# Side-chain changes in a minibinder against a guanylate cyclase domain-containing protein

The target, a guanylate cyclase domain-containing protein or one domain of it: MKYEQRIVAFIDILGFKALLNETTDKKGNDDEKAIDAVVSAYEAIRDIWDLDKKSDYLDTKSSDTKKVSIFSDCLVVSFEINQPSEVFFTLLEIKWLIMRLIARKILCRGAVSLGKFIHTDNYLFGPALVEAYTLESKAAMYPRVILDHTVIEAGAKNRGLDHSFSQEHEYVQSLLELDSDGMYYIDYFFKAQSELDDPEYDFPEYIENLAEIIRKGLMGSSHHSKADIRVKYSWMRERYNKMVDIVTNKSAIQRLKQSGEYDLSEFYSQLKKISPNKYNKALQRTSR

The starting 63-residue minibinder: MVRTALDYLATNPGVSPDRVAAYIDTLADELGITPEDVAERFPRLRRAVDYLREHAPEFFERR

Here is the predicted structure of the unmutated complex.
Amino acid sequence: MKYEQRIVAFIDILGFKALLNETTDKKGNDDEKAIDAVVSAYEAIRDIWDLDKKSDYLDTKSSDTKKVSIFSDCLVVSFEINQPSEVFFTLLEIKWLIMRLIARKILCRGAVSLGKFIHTDNYLFGPALVEAYTLESKAAMYPRVILDHTVIEAGAKNRGLDHSFSQEHEYVQSLLELDSDGMYYIDYFFKAQSELDDPEYDFPEYIENLAEIIRKGLMGSSHHSKADIRVKYSWMRERYNKMVDIVTNKSAIQRLKQSGEYDLSEFYSQLKKISPNKYNKALQRTSR
Amino acid sequence: MVRTALDYLATNPGVSPDRVAAYIDTLADELGITPEDVAERFPRLRRAVDYLREHAPEFFERR
């Protein structure tokens, strides 16, 4: 038996222990609503890859090398590196995963690696997985799924047959943002808009949900003993604030007004950045 | 939800008949049209529809 050369994503649900602690009350009784919420999250993840076989379009699965394993708070997705177009589609599917979790106020962290791996329905192992989980635990640092340029280059090299290397590279890059540490991550701030069911009209609610997650996270980690948690929400705040700069641009708001989209124009005109410290007296001065 | 996937398929349909069929079907359902009408409504997706007709004609006959 020999290893395959695969792209491997390892994704960890953040705060999973706390999520499970809410599924029983202090007397040990089941909290059915909390259990249903966990089940809903699992079903949403599984639906991305049709793991329950609810769809039946065509019988061409023999060429698909993708494998997905979900257990407790971990997800592993892999496919053979030489499968054309699959870097683009799998990164896009992970973006959908991140967004479905965010809709449920759940954050995740992860990493994508490439190399030797065996992935079957019954077991999975190899150096690529060790690398992916090591990157997730030691390099990701924030609620993001990271990869370096080698994954992007593998995607461009194993391109869709009708694309050039350059075209495929551009499609893969379009899903990502480059972070200050030189790692790429799958963007779920501004670039999430295109993946919503109704991108223009659903984005305001998505933005408000992100803001709620960030504000609650910053408020709940204000004590110095929680600095490692606060750093994660501060990272999110910075990306959220950059998105606010984009969507509140004067030209963007003017185009909405000119097209008669007055409710959207009003939302973005009033949209504010998340400040670093709401309880700082200098930041709480009255604006009489 | 499938807009970014459809943009990719507009210039590169030859990835998998199952994937092309799934996203064309999703678009058709959202718009209340038949999959056969997608190429007329969205000329940029003609290559993807033609790909399905060539490699998975049964997709159009299942109705």

The site centred on a helical target surface bearing Phe88, Phe89, Leu92 and Trp96. Around it lay the target's acidic Glu86 and Glu93, the Gly160–His163 loop, a loop containing Tyr57 and Leu58, and Ser194 and Glu195. The binder approached mainly with its first two helices and the loop between them.

Nothing was measured: every structure and outcome here is a computational prediction. Each mutant was built on the incumbent, the best design so far, and replaced it only if judged better.

## 1. Arg47→Phe

Set against the starting design, the Arg47→Phe mutant was predicted to bind less well. The binder's Arg47, in helix 4, had formed a salt bridge with target Asp162. Phenylalanine, which has no charge to offer a carboxylate, made no stable contact, and losing the pairing probably explains the decline.

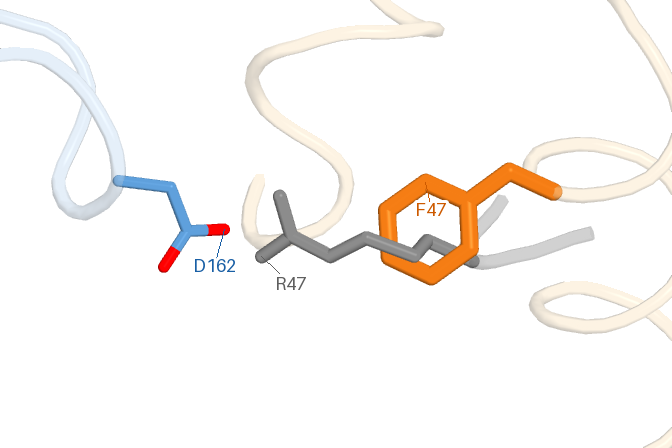
Arg47→Phe beside target Asp162, with the old side chain gray, the new one orange and target residues blue. Throughout, dashed lines are the polar contacts of just the one model drawn; a bond that most other predictions lack is treated as absent in the text.

## 2. Ala5→Leu and Arg19→Met

The mutant combining Ala5→Leu and Arg19→Met was modelled as a far worse binder than the incumbent. In helix 1, Leu5 packed against target Phe89, Leu92 and Trp96, where alanine had only grazed the surface. In helix 2, Arg19 had rested on target Phe89 and formed salt bridges with Glu86 and Glu93, whereas methionine merely brushed Leu58. The lost charge pairing is a plausible cause, but the changes were not separated.

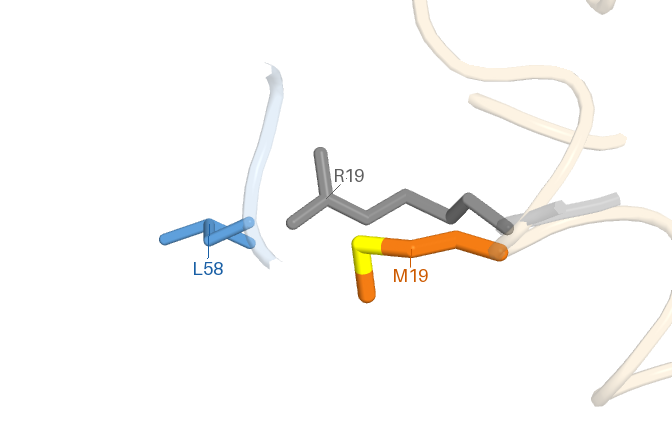
Arg19→Met with target Leu58, the old binder superimposed on the new pose.

## 3. Thr4→Asn

Thr4→Asn weakened predicted affinity. Thr4, in helix 1, had packed against target Phe88 and Leu92 and hydrogen-bonded to Ser194 and Glu195. Asparagine kept those bonds and the Leu92 contact but left Phe88. Its larger, more polar side chain may fit this partly hydrophobic spot poorly.

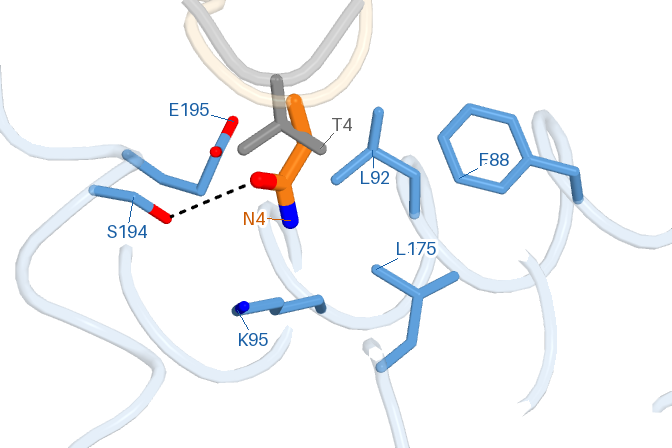
Thr4→Asn among target Phe88, Leu92, Ser194 and Glu195.

## 4. Ser16→Asp

Under Ser16→Asp, computed affinity moved upward, and the change was kept. Ser16, in the loop before helix 2, had no lasting target contact. Aspartate hydrogen-bonded to target Ser62, a natural partner for a carboxylate, and may thereby have steadied the loop.

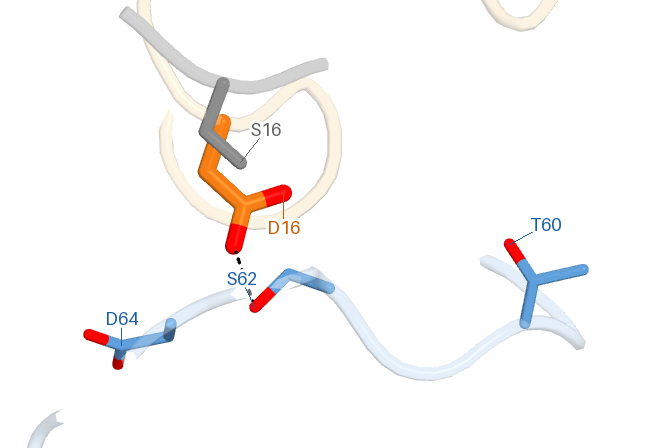
Ser16→Asp near target Thr60, Ser62 and Asp64.

## 5. Tyr23→Phe

For the Tyr23→Phe mutant, the predicted strength of binding shrank sharply. Tyr23, in helix 2, had lain against target Phe89 and Trp96, but phenylalanine held neither contact. Only a hydroxyl was removed, so that group presumably helped seat the ring, although no hydrogen bond to the target accounted for this.

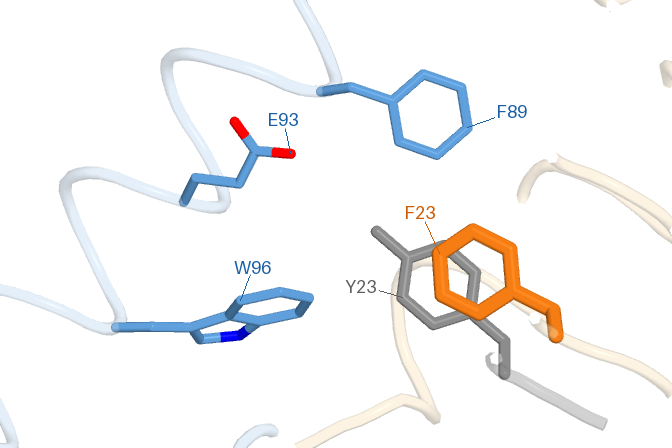
Tyr23→Phe with target Phe89, Glu93 and Trp96.

## 6. Pro13→Ala

The binder was modified through Pro13→Ala, and its expected affinity fell. Pro13, in the loop after helix 1, had only skimmed target Asp162. Alanine gained a backbone hydrogen bond to that residue, while the binder's Met1 lost one to target Glu195. Proline's rigidity may have been worth more than the new bond.

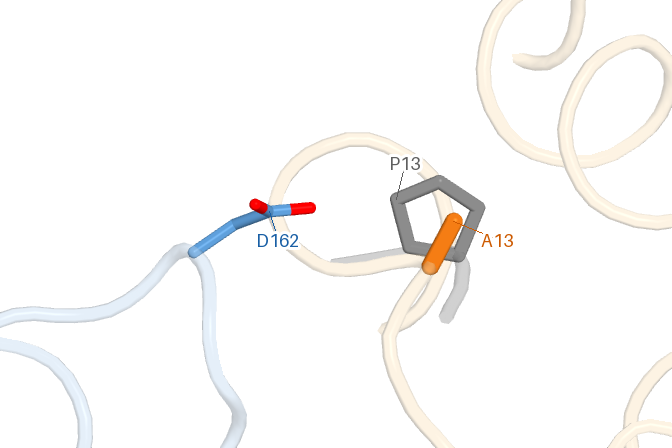
Pro13→Ala beside target Asp162.

## 7. Thr4→Ala

Compared with the incumbent, Thr4→Ala gave superior predicted binding and was carried forward. Alanine gave up threonine's side-chain hydrogen bonds and its contact with target Phe88, but still packed on Leu92, and its backbone bonded to Glu195. Since asparagine had kept the polar bonds and fared worse, small size or alanine's preference for helices probably mattered more here.

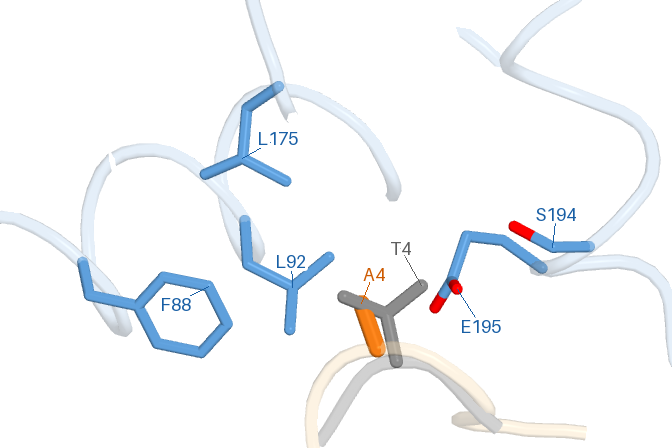
Thr4→Ala among target Phe88, Leu92, Ser194 and Glu195.

## 8. Asn12→Ser

The Asn12→Ser mutant was predicted to be a worse binder than the incumbent. Asn12, just after helix 1, had nestled against target Gly160, Asp162 and His163 and hydrogen-bonded to the backbone of Leu161 and Asp162. Serine did the same, so these contacts do not explain the decline. Farther away, the binder's Ala5 lost touch with target Trp96.

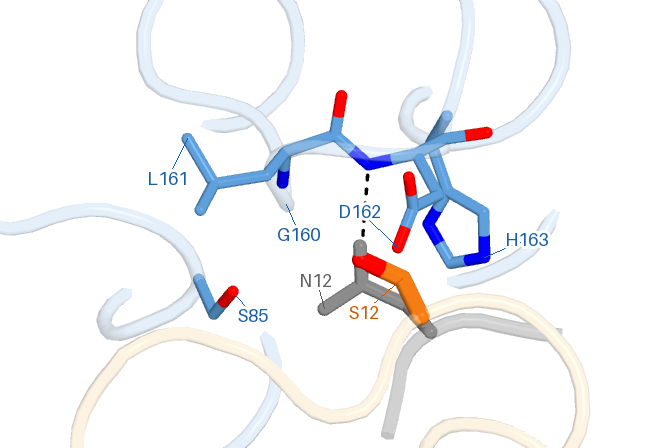
Asn12→Ser against target Ser85 and the Gly160–His163 loop.

## 9. Asn12→Lys

Asn12→Lys greatly weakened modelled affinity. The mutant could not be placed reliably on the target, so its contacts are unknown. A long, charged lysine may not fit where asparagine had tucked against the target backbone. With the serine result, this suggests a position sensitive to side-chain shape.

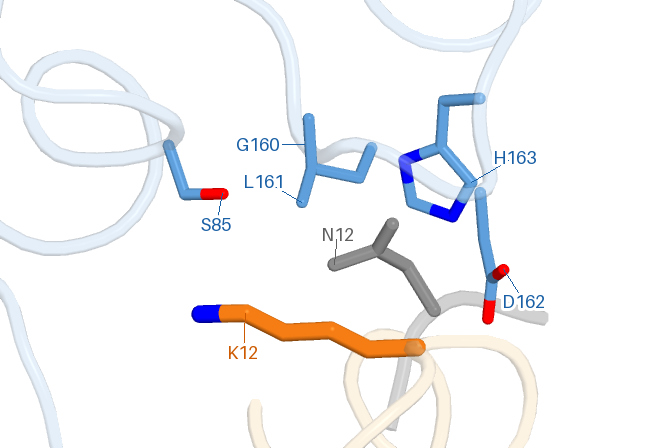
Asn12→Lys with target Ser85 and the Gly160–His163 loop.

## 10. Asp18→Thr and Arg19→Trp

Under Asp18→Thr and Arg19→Trp together, predicted affinity moved far downward. In helix 2, Asp18 had packed against target Leu58, which threonine hardly reached. Trp19 hydrogen-bonded to target Asp64 and lay against Glu86 and Phe89, but could not replace arginine's salt bridges. That loss may have dominated, though threonine could share the blame.

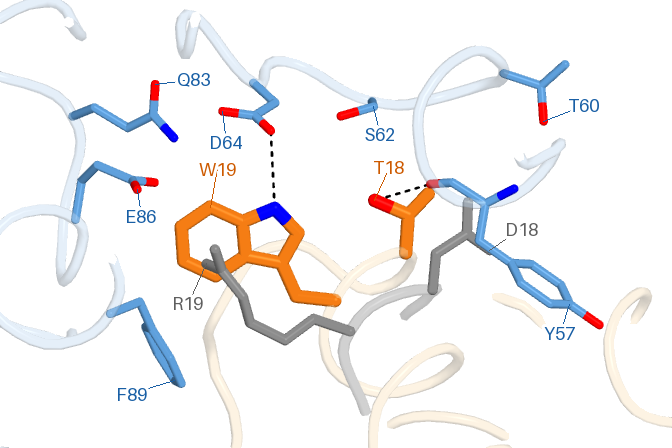
Arg19→Trp and Asp18→Thr near target Tyr57, Ser62, Asp64, Glu86 and Phe89.

## 11. Gly14→Arg and Asp18→Arg

With Gly14→Arg and Asp18→Arg, the computed strength of binding grew, and both changes entered the incumbent. Gly14, in the loop, had made no consistent contact. Arg14 formed a salt bridge with target Asp162 and hydrogen-bonded to the backbone of Leu161. Arg18 kept the packing on target Leu58, paired with Asp56, and bonded to the backbone of Leu58 and Thr60. Positive charge suits these acidic loops, but this mutant alone could not apportion the credit.

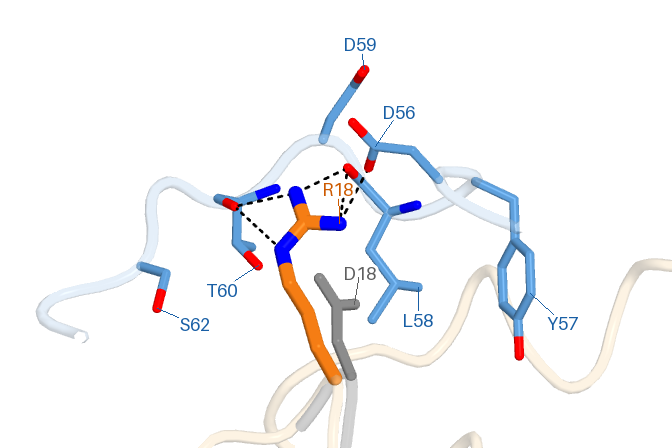
Asp18→Arg against the target loop from Asp56 to Ser62.

## 12. Arg14→Ala

The binder was altered through Arg14→Ala, and its predicted affinity held roughly steady. Alanine lost arginine's contacts with target Leu161 and Asp162, salt bridge included. Those interactions therefore seemed dispensable, at least with Arg18 present. The incumbent kept Arg14.

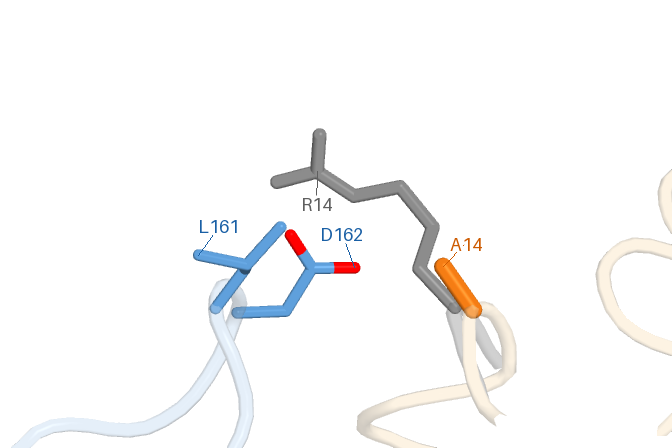
Arg14→Ala beside target Leu161 and Asp162.

## 13. Arg18→Asp

Set against the incumbent, the reversion Arg18→Asp was about equal in modelled binding. Aspartate still packed on target Leu58 but lost the Asp56 salt bridge and the bonds to the target backbone. Arg18 stayed, though neither new arginine appeared individually essential. Perhaps either sufficed, or perhaps the earlier gain came from replacing the flexible Gly14.

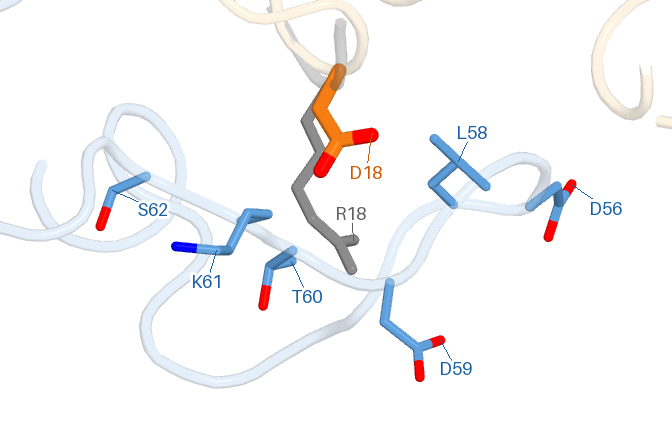
Arg18→Asp near target Asp56, Leu58, Thr60 and Ser62.

## 14. Thr11→Asp

The Thr11→Asp mutant was expected to be a worse binder than the incumbent. Thr11, in helix 1, had hydrogen-bonded to target His163 and Tyr171. Aspartate kept the Tyr171 bond but only rested against His163, and the binder's Pro13 and Arg14 lost contacts with the same target loop. A neutral hydroxyl probably suits this acidic neighbourhood better than another carboxylate.

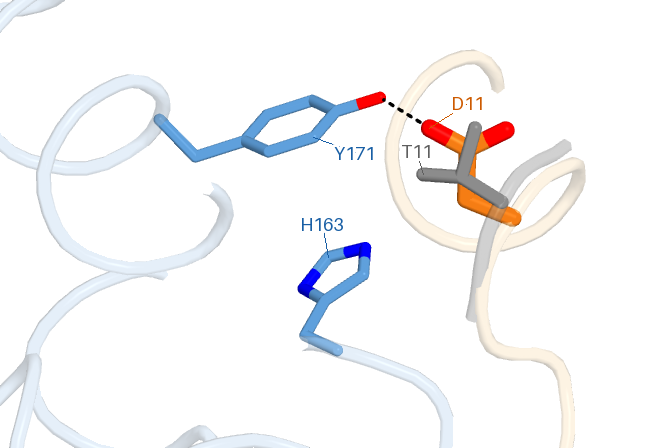
Thr11→Asp with target His163 and Tyr171.

## 15. Ala5→Val and Arg19→Glu

Ala5→Val with Arg19→Glu severely weakened predicted affinity, and no dependable binding arrangement emerged. Ala5 had packed against target Trp96, and valine is bulkier and less suited to a helix. Glutamate would put negative charge where Arg19 had paired with target Glu86 and Glu93. Repulsion is a likely contributor, but the changes were not tested apart.

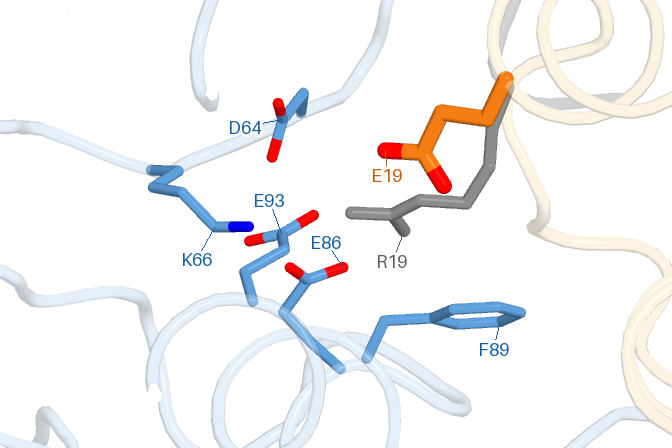
Arg19→Glu near target Lys66, Glu86, Phe89 and Glu93, the mutant superimposed on the earlier design's pose.

## The final design and the target's preferences

The best design overall was mutant 11, carrying Thr4→Ala, Gly14→Arg, Ser16→Asp and Asp18→Arg. It was predicted to bind far better than the starting design, with a confidently modelled interface.

Its sequence: MVRAALDYLATNPRVDPRRVAAYIDTLADELGITPEDVAERFPRLRRAVDYLREHAPEFFERR

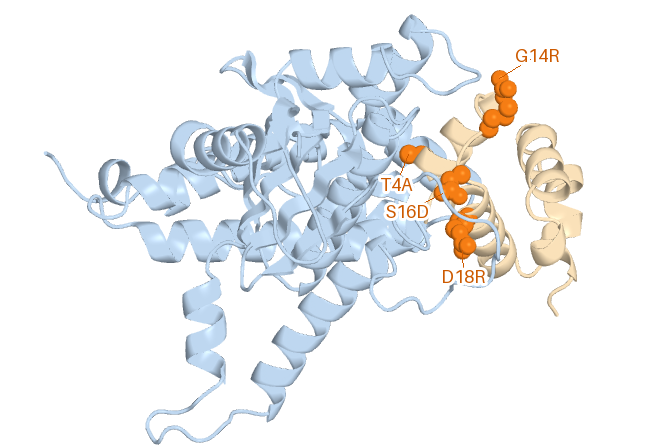
The final complex, with the target pale blue, the binder pale orange and side chains that differ from the start as orange spheres.

The predictions favor covering the target's hydrophobic patch with a small alanine at binder position 4, against Leu92, and a tyrosine at 23, against Phe89 and Trp96. The binder's Tyr8 also made extensive contacts around target Phe88, Phe89 and Glu168, but was never varied.

Along the target's Gly160–His163 loop, they favor the binder's neutral, polar Thr11 and Asn12, a rigid Pro13, and Arg47 paired with target Asp162. An aspartate at binder position 16 suits target Ser62. Positions 14 and 18 were more forgiving, each giving up its arginine at little predicted cost while the other remained.

Arginine also appears preferred at binder position 19, facing target Glu86 and Glu93. Every mutant lacking it fared far worse, although each carried a second change. The predictions argue against removing that charge or Arg47's, dropping the Tyr23 hydroxyl, placing an acid at 11, using serine or lysine at 12, or putting asparagine at 4.